Scientist: The target is an alkyl sulfatase dimerisation domain-containing protein from Nitrospirota, and the binder is an antibody Fv, numbered sequentially along each chain.

Target: MAPALWGLLLVPLWGKQMETEDNVIDELVREIAGLIHEYPKVLERRAADIHASGKDPELAQTLVKAADTMRDSGNLYLTWARHYASVAAGNTDATSDEDETEDFDV

Starting design: VH: QITLKESGPTLVKPTQTLTLTCSFSGFSLSNLNVAVGWIRQPPGKALEWLALIDAFNTKSHTTSLKTRLTISKDTSKNQVVLTMTNMDPVDTATYYCARLFYPPGASNPAFDIWGQGTTVTVSS VL: ELVLTQPPSVSAAPGQKVTISCSGSSSNPVTFDVSWYQQLPGTAPKLLIYDDNKRPSGIPDRFSGSKSGTSATLGITGLQTGDEADYYCGTDDVLDNRYVFGGGTELTVL

Co-folded model of the target and the binder:
């Protein structure tokens, strides 16, 4: 990604910047995805350090469980984030429970 | 018991449009932790991911075929449909549908359940 | 765009151990956890490993996975003739919202 996210946020007039605005949302989703991927790993590395010390095994297990919880919550967040990135790009199909599939089975 | 099954024509002519249906049971696309994808495999060649659709009707397609592929779903019928336009003999392959799933605690989803595949031949 | 590279073939004798690698390019290394798939001759692929090193229920522990830096590895110990298959790595590229398979590795049990 060539442009920095902060550079896009420094363009306050949004006239003919709709394509740039869509890129900003997509860039934010990419950055969020990276952080969601990394944060649970940091918790697990800390848990491994605590486990290796032999001190406070309850905290080490708490951090491992926290990493799993953060993954589950993060994966759900990304699903919503992608959904609304699609809505923001004008894809109204993504906001409906109604399906696009033709009915072949009757 | 989770199953997926591909159906559609086994022989199409060049330039025709291929329509494949994935019928599945044991899960629902109303679940945000699952998606259904299509993967193909030409004879003697590698797996190639084609397209994916999730509960929000959010779709993704392999870049090289994006203009030829359409994916859609019918959540109430447990069906996903792949359409591929302008078929060519190089598109001869076995086509699979599979469930993409995030197991609890997973950082990356996987295709955990696959259909048996359907072989499509494109020839005059 | 992420490309996963695997050796085209590996071989080993029954009872031995084999490893199969999966790596990205130097400019686009593997950053997301990897899954491994087994495809027996004439069958659909089957999930062996997800999240680098986790086994689904029913997969024996002689199948193992690991990741070191930019490379993922599938390990198979106690090789059996029934392990003769094609093996694929795969990952969801969450940043680009697409799934990627490796080119596959043909395992021959000699």
């Amino acid at each position: 990604m060539a442009p920095a996210l902060w550079g896009l946020l420094l363009v306050p007039l949004w006239g003919k910047q709709m394509e740039t605005e869509d890129n900003v949302i997509d860039e934010l989703v990419r950055e969020i995805a990276g952080l969601i991927h990394e944060y649970p790993k940091v918790l697990e590395r800390r848990a491994a350090d605590i486990h290796a010390s032999g001190k406070d095994p309850e905290l080490a297990q708490t951090l491992v469980k926290a990493a799993d919880t953060m993954r589950d919550s993060g994966n759900l967040y990304l699903t919503w984030a992608r959904h609304y990135a699609s809505v923001a790009a004008g894809n109204t199909d993504a906001t409906s429970d109604e399906d696009e599939t033709e009915d072949f089975d009757v | 018991q989770i199953t997926l099954k591909e159906s559609g024509p086994t022989l199409v002519k060049p330039t025709q449009t291929l329509t494949l249906t994935c019928s599945f049971s044991g899960f629902s696309l109303s679940n945000l932790n699952v998606a259904v994808g299509w993967i193909r495999q030409p004879p003697g060649k590698a797996l190639e991911w084609l397209a994916l659709i999730d509960a929000f009707n959010t779709k993704s397609h392999t870049t090289s075929l994006k203009t030829r592929l359409t994916i859609s779903k019918d959540t109430s019928k447990n069906q996903v449909v792949l359409t591929m336009t302008n078929m060519d003999p190089v598109d001869t392959a076995t086509y699979y549908c599979a469930r993409l799933f995030y197991p609890p605690g997973a950082s990356n989803p996987a295709f955990d359940i696959w259909g048996q595949g359907t072989t499509v031949t494109v020839s005059s | 765009e992420l490309v996963l590279t695997q050796p085209p073939s590996v071989s080993a004798a029954p009872g031995q151990k084999v490893t199969i690698s999966c790596s990205g390019s130097s400019s686009n290394p593997v950053t997301f956890d990897v899954s491994w798939y087994q495809q027996l001759p004439g069958t659909a692929p089957k999930l062996l490993i997800y999240d680098d090193n986790k086994r689904p229920s029913g997969i024996p522990d002689r199948f193992s996975g690991s990741k070191s830096g930019t490379s993922a590895t599938l390990g198979i110990t106690g090789l059996q003739t029934g392990d003769e298959a094609d093996y694929y790595c795969g990952t969801d590229d969450v940043l680009d919202n697409r799934y990627v398979f490796g080119g596959g590795t043909e395992l021959t049990v000699l």

How does it sit?

Colleague: VH Leu32 and Phe56 rest against a target helix around Thr79 and Trp80, while CDR-H3 meets target Asp72 and Asn75. The VH framework reaches the target's acidic tail, and the VL loops touch target Arg30, His37 and Arg82. All structures and outcomes here come from computation, not from an assay.

Scientist: Does VH G105N make the binder less effective in the predictions?

Colleague: No, more effective, so it becomes the current lead. In CDR-H3, glycine offers only a backbone hydrogen bond to target Asp72. Asparagine adds a side-chain bond there and touches target Asp68. The pose also shifts, bringing CDR-L1 against target Glu38, so the benefit may not be purely local.

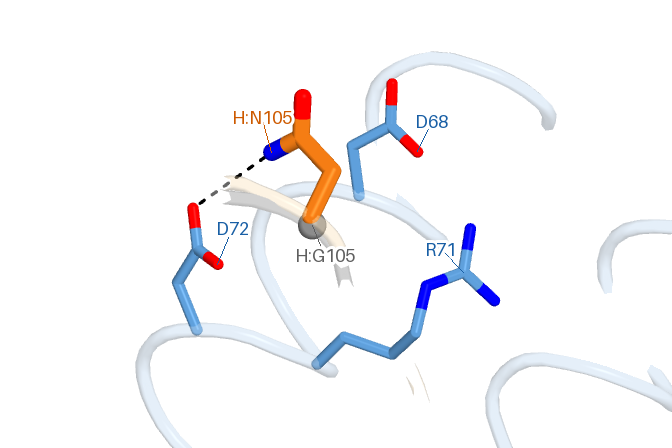
VH G105N near target Asp68, Arg71 and Asp72, with the old side chain gray, the new orange and the target blue. In every panel, a dashed line is a polar contact in that particular model; the description keeps to bonds found in a majority of the models.

Scientist: True or false: VL D33Y would boost predicted affinity.

Colleague: False; it drops sharply. In CDR-L1, aspartate hydrogen-bonds to target His37 and forms a salt bridge with target Lys41. Tyrosine leaves no reliable pose, plausibly because a bulky neutral ring cannot replace that charge pairing.

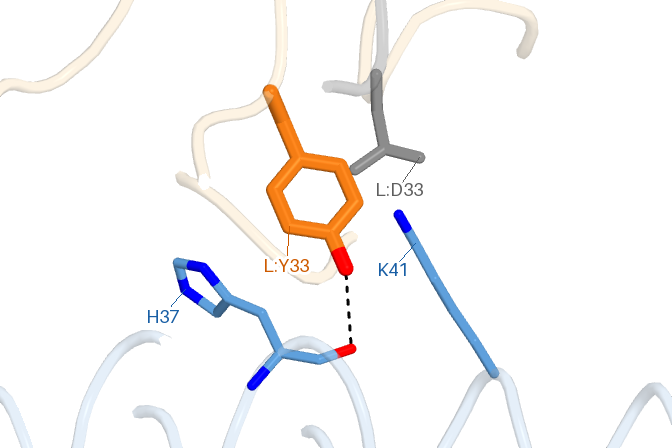
VL D33Y beside target His37 and Lys41.

Scientist: Is VH A106E with VL V30H an upgrade or a downgrade?

Colleague: A large predicted downgrade. VH Ala106 has a backbone hydrogen bond to target Asn75, and VL Val30 lies against target His37 and Glu38. The variant cannot be placed with confidence, and neither edit can be blamed alone.

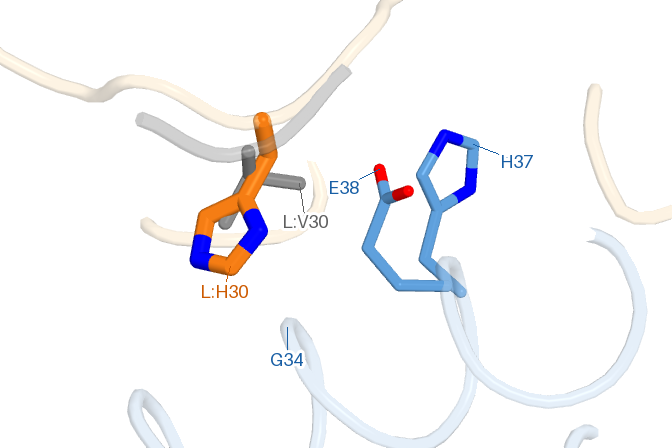
VL V30H beside target Gly34, His37 and Glu38.

Scientist: If VH N105P were the only difference from the current lead, would modelled binding stay the same?

Colleague: No, it would fall steeply. Proline still touches target Asp68 but loses the hydrogen bonds to Asp72. It has neither a backbone NH nor a polar side chain, which probably explains the loss.

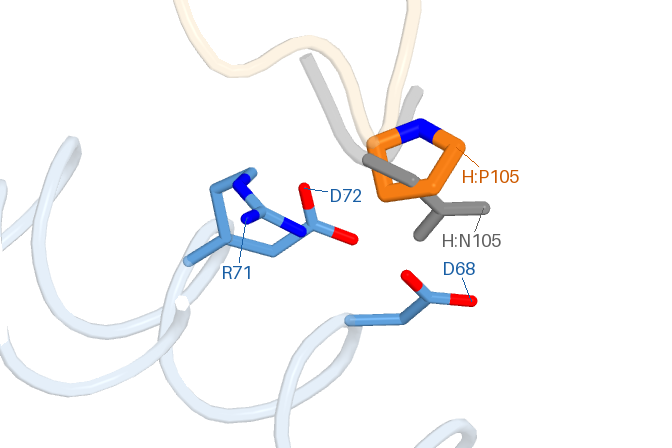
VH N105P near target Asp68, Arg71 and Asp72.

Scientist: Is VL T31S deleterious to predicted binding?

Colleague: No, it is about neutral, and threonine stays. Serine keeps the hydrogen bonds to target His37, Glu38 and Lys41, giving up only some packing against Glu38. Threonine's methyl group seems dispensable.

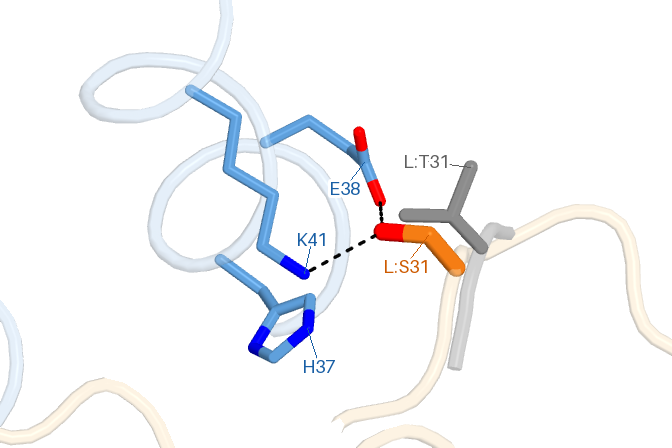
VL T31S beside target His37, Glu38 and Lys41.

Scientist: Is the VH N105D variant expected to bind more strongly than the current lead?

Colleague: No, far more weakly, with no dependable pose. Aspartate resembles asparagine in shape, but would put a negative charge beside target Asp68 and Asp72, so repulsion is the likely cause.

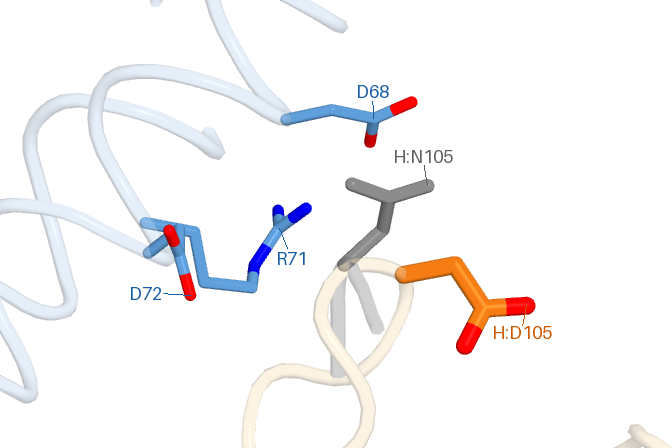
VH N105D near target Asp68, Arg71 and Asp72.

Scientist: Do VH Y102T and VL L95D together make the binder less effective?

Colleague: Yes, much less, by prediction. VH Tyr102 leans on target Asn75, and VL Leu95, in CDR-L3, on target Arg30. Both replacements offer less nonpolar surface, but the pose is too uncertain to show which matters.

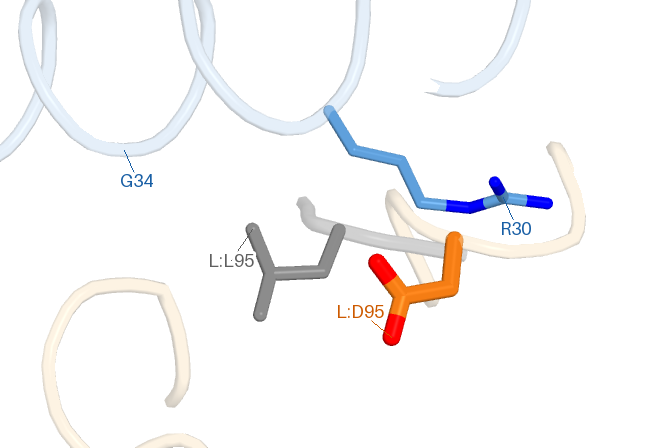
VL L95D beside target Arg30 and Gly34.

Scientist: True or false: VH Y102R would raise computed affinity.

Colleague: True, it goes up, and this becomes the current lead. Arginine lies against target Asn75 as tyrosine does. The pose shifts, losing hydrogen bonds from VH Ala106 to target Asn75 and from VL Thr31 to target Lys41. Positive charge may suit this acidic stretch of helix, but the contacts do not explain the gain.

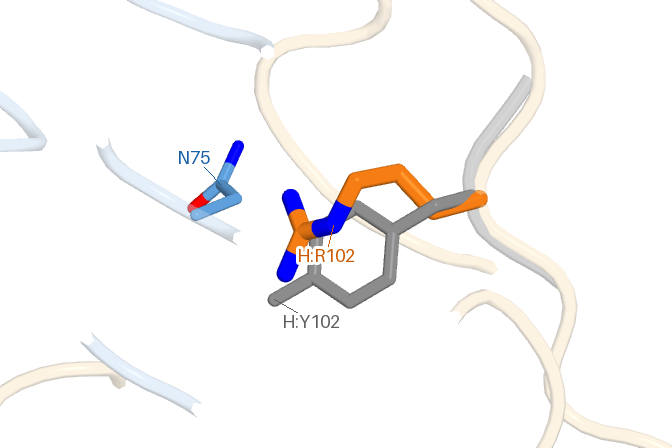
VH Y102R beside target Asn75.

Scientist: Is VL T31R with VL N97W an upgrade or a downgrade?

Colleague: Neither; it is a predicted sideways move and is not kept. VL Arg31 retains the backbone bond to target His37 but loses Glu38. VL Trp97 touches target Arg82 without asparagine's hydrogen bond. New packing, including VL Phe32 against target His37, may compensate.

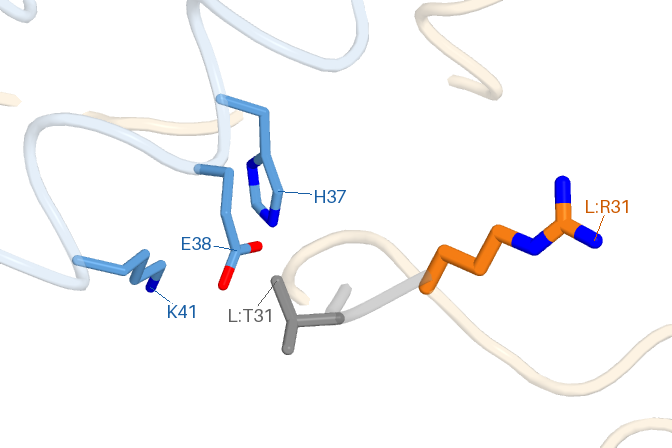
VL T31R beside target His37, Glu38 and Lys41.

Scientist: If VH N105G were the only change to the current lead, would predicted binding remain the same?

Colleague: Yes, roughly. Glycine keeps the backbone bond to target Asp72 while losing contact with Asp68 and Arg71. Asparagine stays, though its advantage apparently fades with VH Arg102 present and the pose shifted.

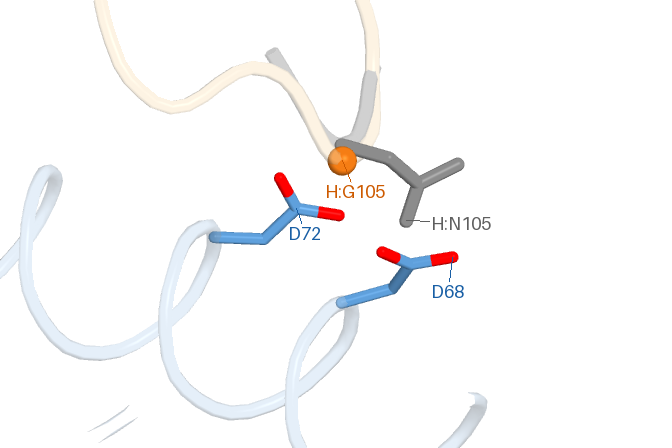
VH N105G near target Asp68 and Asp72.

Scientist: Is VL D33Y with VL N97E deleterious?

Colleague: Yes, severely so in the model. VL Glu97 trades a hydrogen bond for a salt bridge with target Arg82, and the pose shifts. VL Tyr33 touches target His37 but loses the hydrogen bond there and the salt bridge to Lys41. Given its earlier result alone, D33Y is the likelier cause.

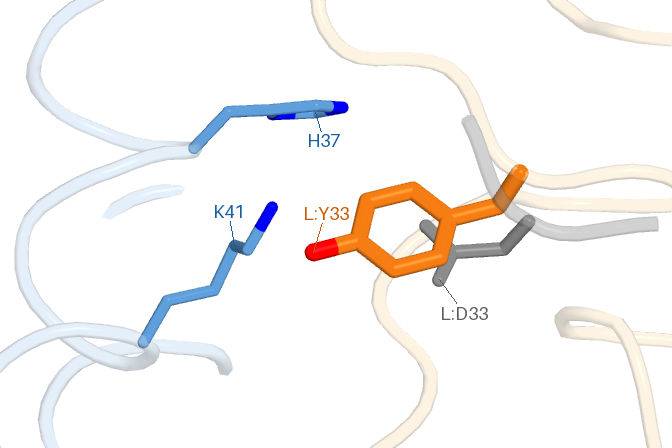
VL D33Y near target His37 and Lys41.

Scientist: Is the variant with VH F56L and VL T31S a stronger predicted binder than the current lead?

Colleague: Yes, stronger, and both edits carry forward. In CDR-H2, leucine keeps phenylalanine's contacts with target Thr79, Trp80 and His83 and adds a backbone hydrogen bond to His83. VH Thr58 now meets target Arg82, and VL Ser31 bonds to target Lys41. Perhaps the smaller leucine lets its loop settle closer. T31S alone is neutral on an earlier lead, which points toward F56L without isolating it.

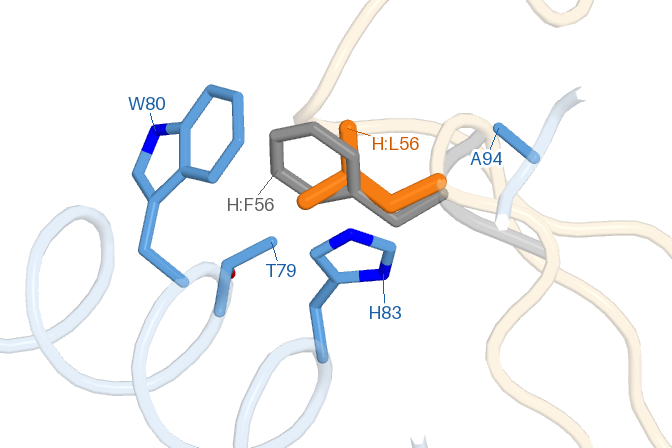
VH F56L among target Thr79, Trp80, His83 and Ala94.

Scientist: Do VH T58V and VH R102Y render the binder less effective?

Colleague: Yes, predicted binding weakens. VH Val58 touches target His83 as well as Arg82, VH Tyr102 still meets target Asn75, and VH Ser107 gains a hydrogen bond to target Arg71. Nothing in those contacts accounts for the decline.

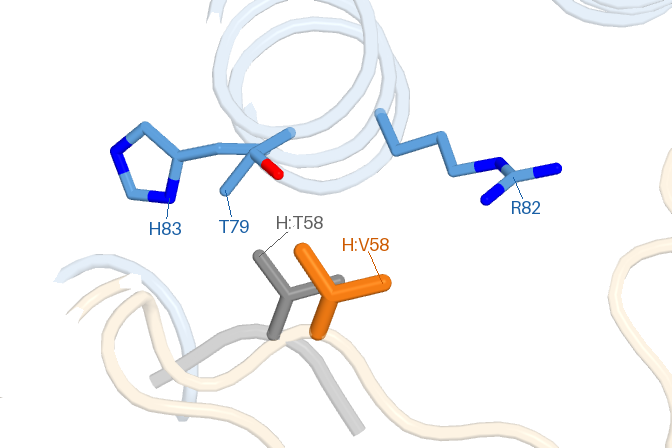
VH T58V beside target Thr79, Arg82 and His83.

Scientist: True or false: VH T58V alone would boost modelled affinity.

Colleague: False; it stays about level, so threonine remains. The pose shifts, and valine again adds target His83 to the Arg82 contact without benefit. That implicates R102Y in the preceding loss, consistent with arginine's earlier gain.

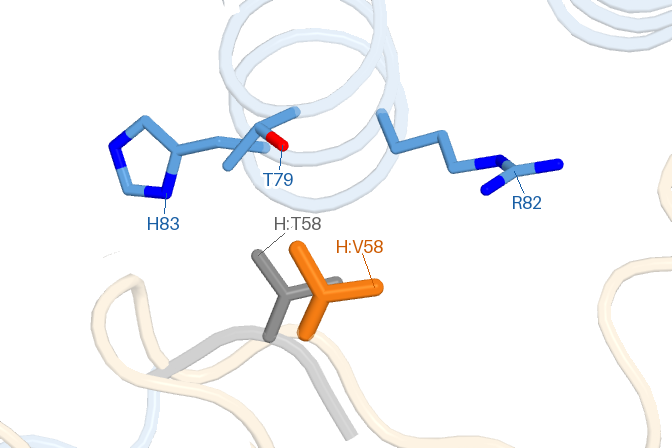
VH T58V near target Thr79, Arg82 and His83.

Scientist: Is VH S107G an upgrade or a downgrade?

Colleague: Neither, as computed, and the current lead stands. This CDR-H3 serine only grazes target His37, Lys41, Arg71 and Asn75, and glycine brushes His37 and Arg71. VL Asp33 loses its hydrogen bond to target His37 at no evident cost, hinting that its salt bridge matters more.

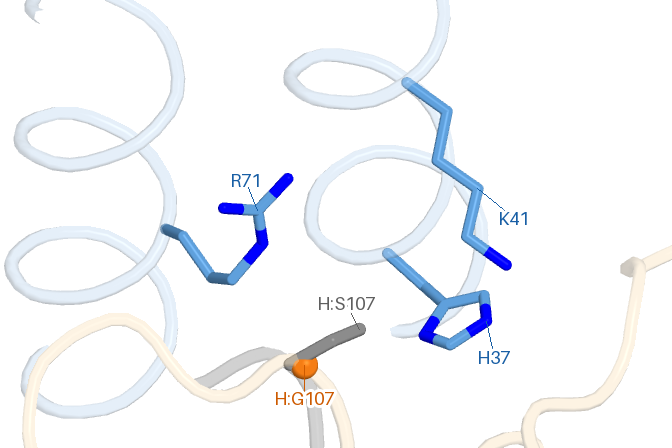
VH S107G near target His37, Lys41 and Arg71.

Scientist: If VH N105G and VL D92H were the only differences, would expected binding remain the same?

Colleague: Yes, about the same, and neither is kept. VH Gly105 loses target Asp68 but preserves backbone bonds to Arg71 and Asp72. VL Asp92 has no steady target contact, and histidine there only skims target Arg82.

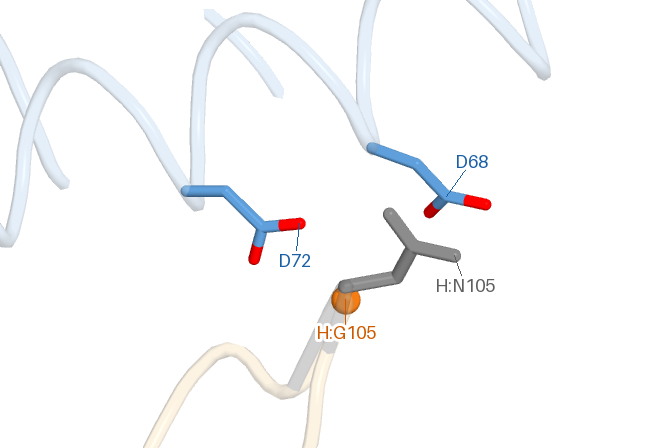
VH N105G beside target Asp68 and Asp72.

Scientist: Is VL L95D alone deleterious to predicted binding?

Colleague: Yes, strongly, and no trustworthy pose emerges. Aspartate might seem a natural partner for target Arg30, but leucine probably uses the hydrocarbon part of that arginine, which a short charged side chain covers poorly.

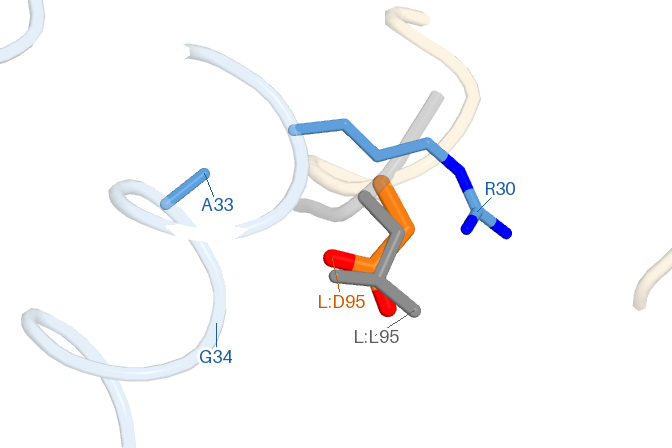
VL L95D laid onto the earlier design's pose, near target Arg30, Ala33 and Gly34.

Scientist: Is the variant with VH N105K and VL V30H predicted to be stronger than the current lead?

Colleague: No, about equivalent, so it is not adopted. VH Lys105 keeps the contact with target Asp68 and the backbone bond to Asp72, losing the bond to Arg71. VL His30 rests against target Gly34 and Glu38 instead of His37 and Glu38. Its tolerance here suggests that VH A106E drives the earlier paired loss, perhaps by bringing an acid near target Asp72.

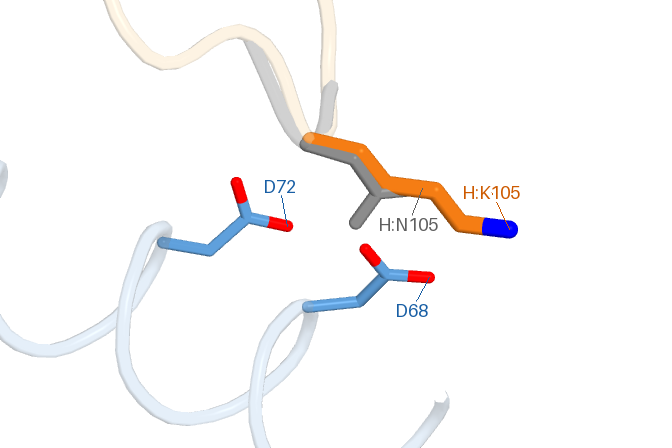
VH N105K near target Asp68 and Asp72.

Scientist: Which design is best overall?

Colleague: The one carrying VH F56L, Y102R and G105N with VL T31S. Its predicted binding is far better than the starting design's, and its interface is confidently modelled.

Final design: VH: QITLKESGPTLVKPTQTLTLTCSFSGFSLSNLNVAVGWIRQPPGKALEWLALIDALNTKSHTTSLKTRLTISKDTSKNQVVLTMTNMDPVDTATYYCARLFRPPNASNPAFDIWGQGTTVTVSS VL: ELVLTQPPSVSAAPGQKVTISCSGSSSNPVSFDVSWYQQLPGTAPKLLIYDDNKRPSGIPDRFSGSKSGTSATLGITGLQTGDEADYYCGTDDVLDNRYVFGGGTELTVL

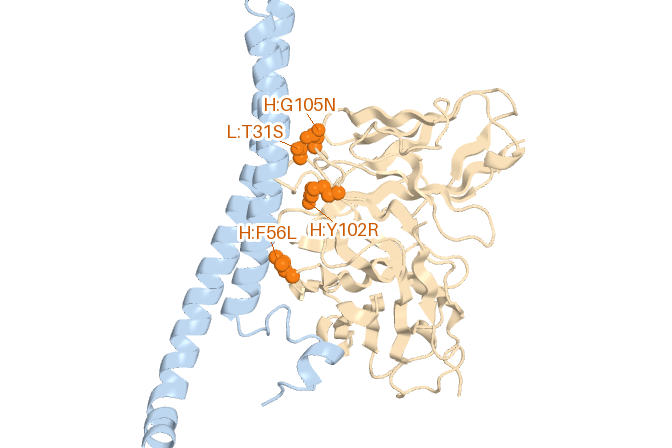
The whole final complex, with the target pale blue, the binder pale orange and side chains that differ from the start as orange spheres.

Scientist: What does this target want from a binder?

Colleague: Along the target helix from Arg30 to Lys41, the predictions favor nonpolar VL Leu95 against Arg30, acidic VL Asp33 paired with Lys41, and a small hydroxyl side chain at VL 31 for Glu38, though that position is more forgiving. VL Asp96 supplies a salt bridge to target Arg30.

Along the target helix from Asp68 to His83, they favor arginine over tyrosine at VH 102 and probably leucine at VH 56. VH 105 should preserve the backbone bond to target Asp72: asparagine does, and glycine or lysine appears tolerated alongside VH Arg102. The predictions argue against proline or aspartate at VH 105, tyrosine at VL 33, aspartate at VL 95 and, less certainly, glutamate at VH 106.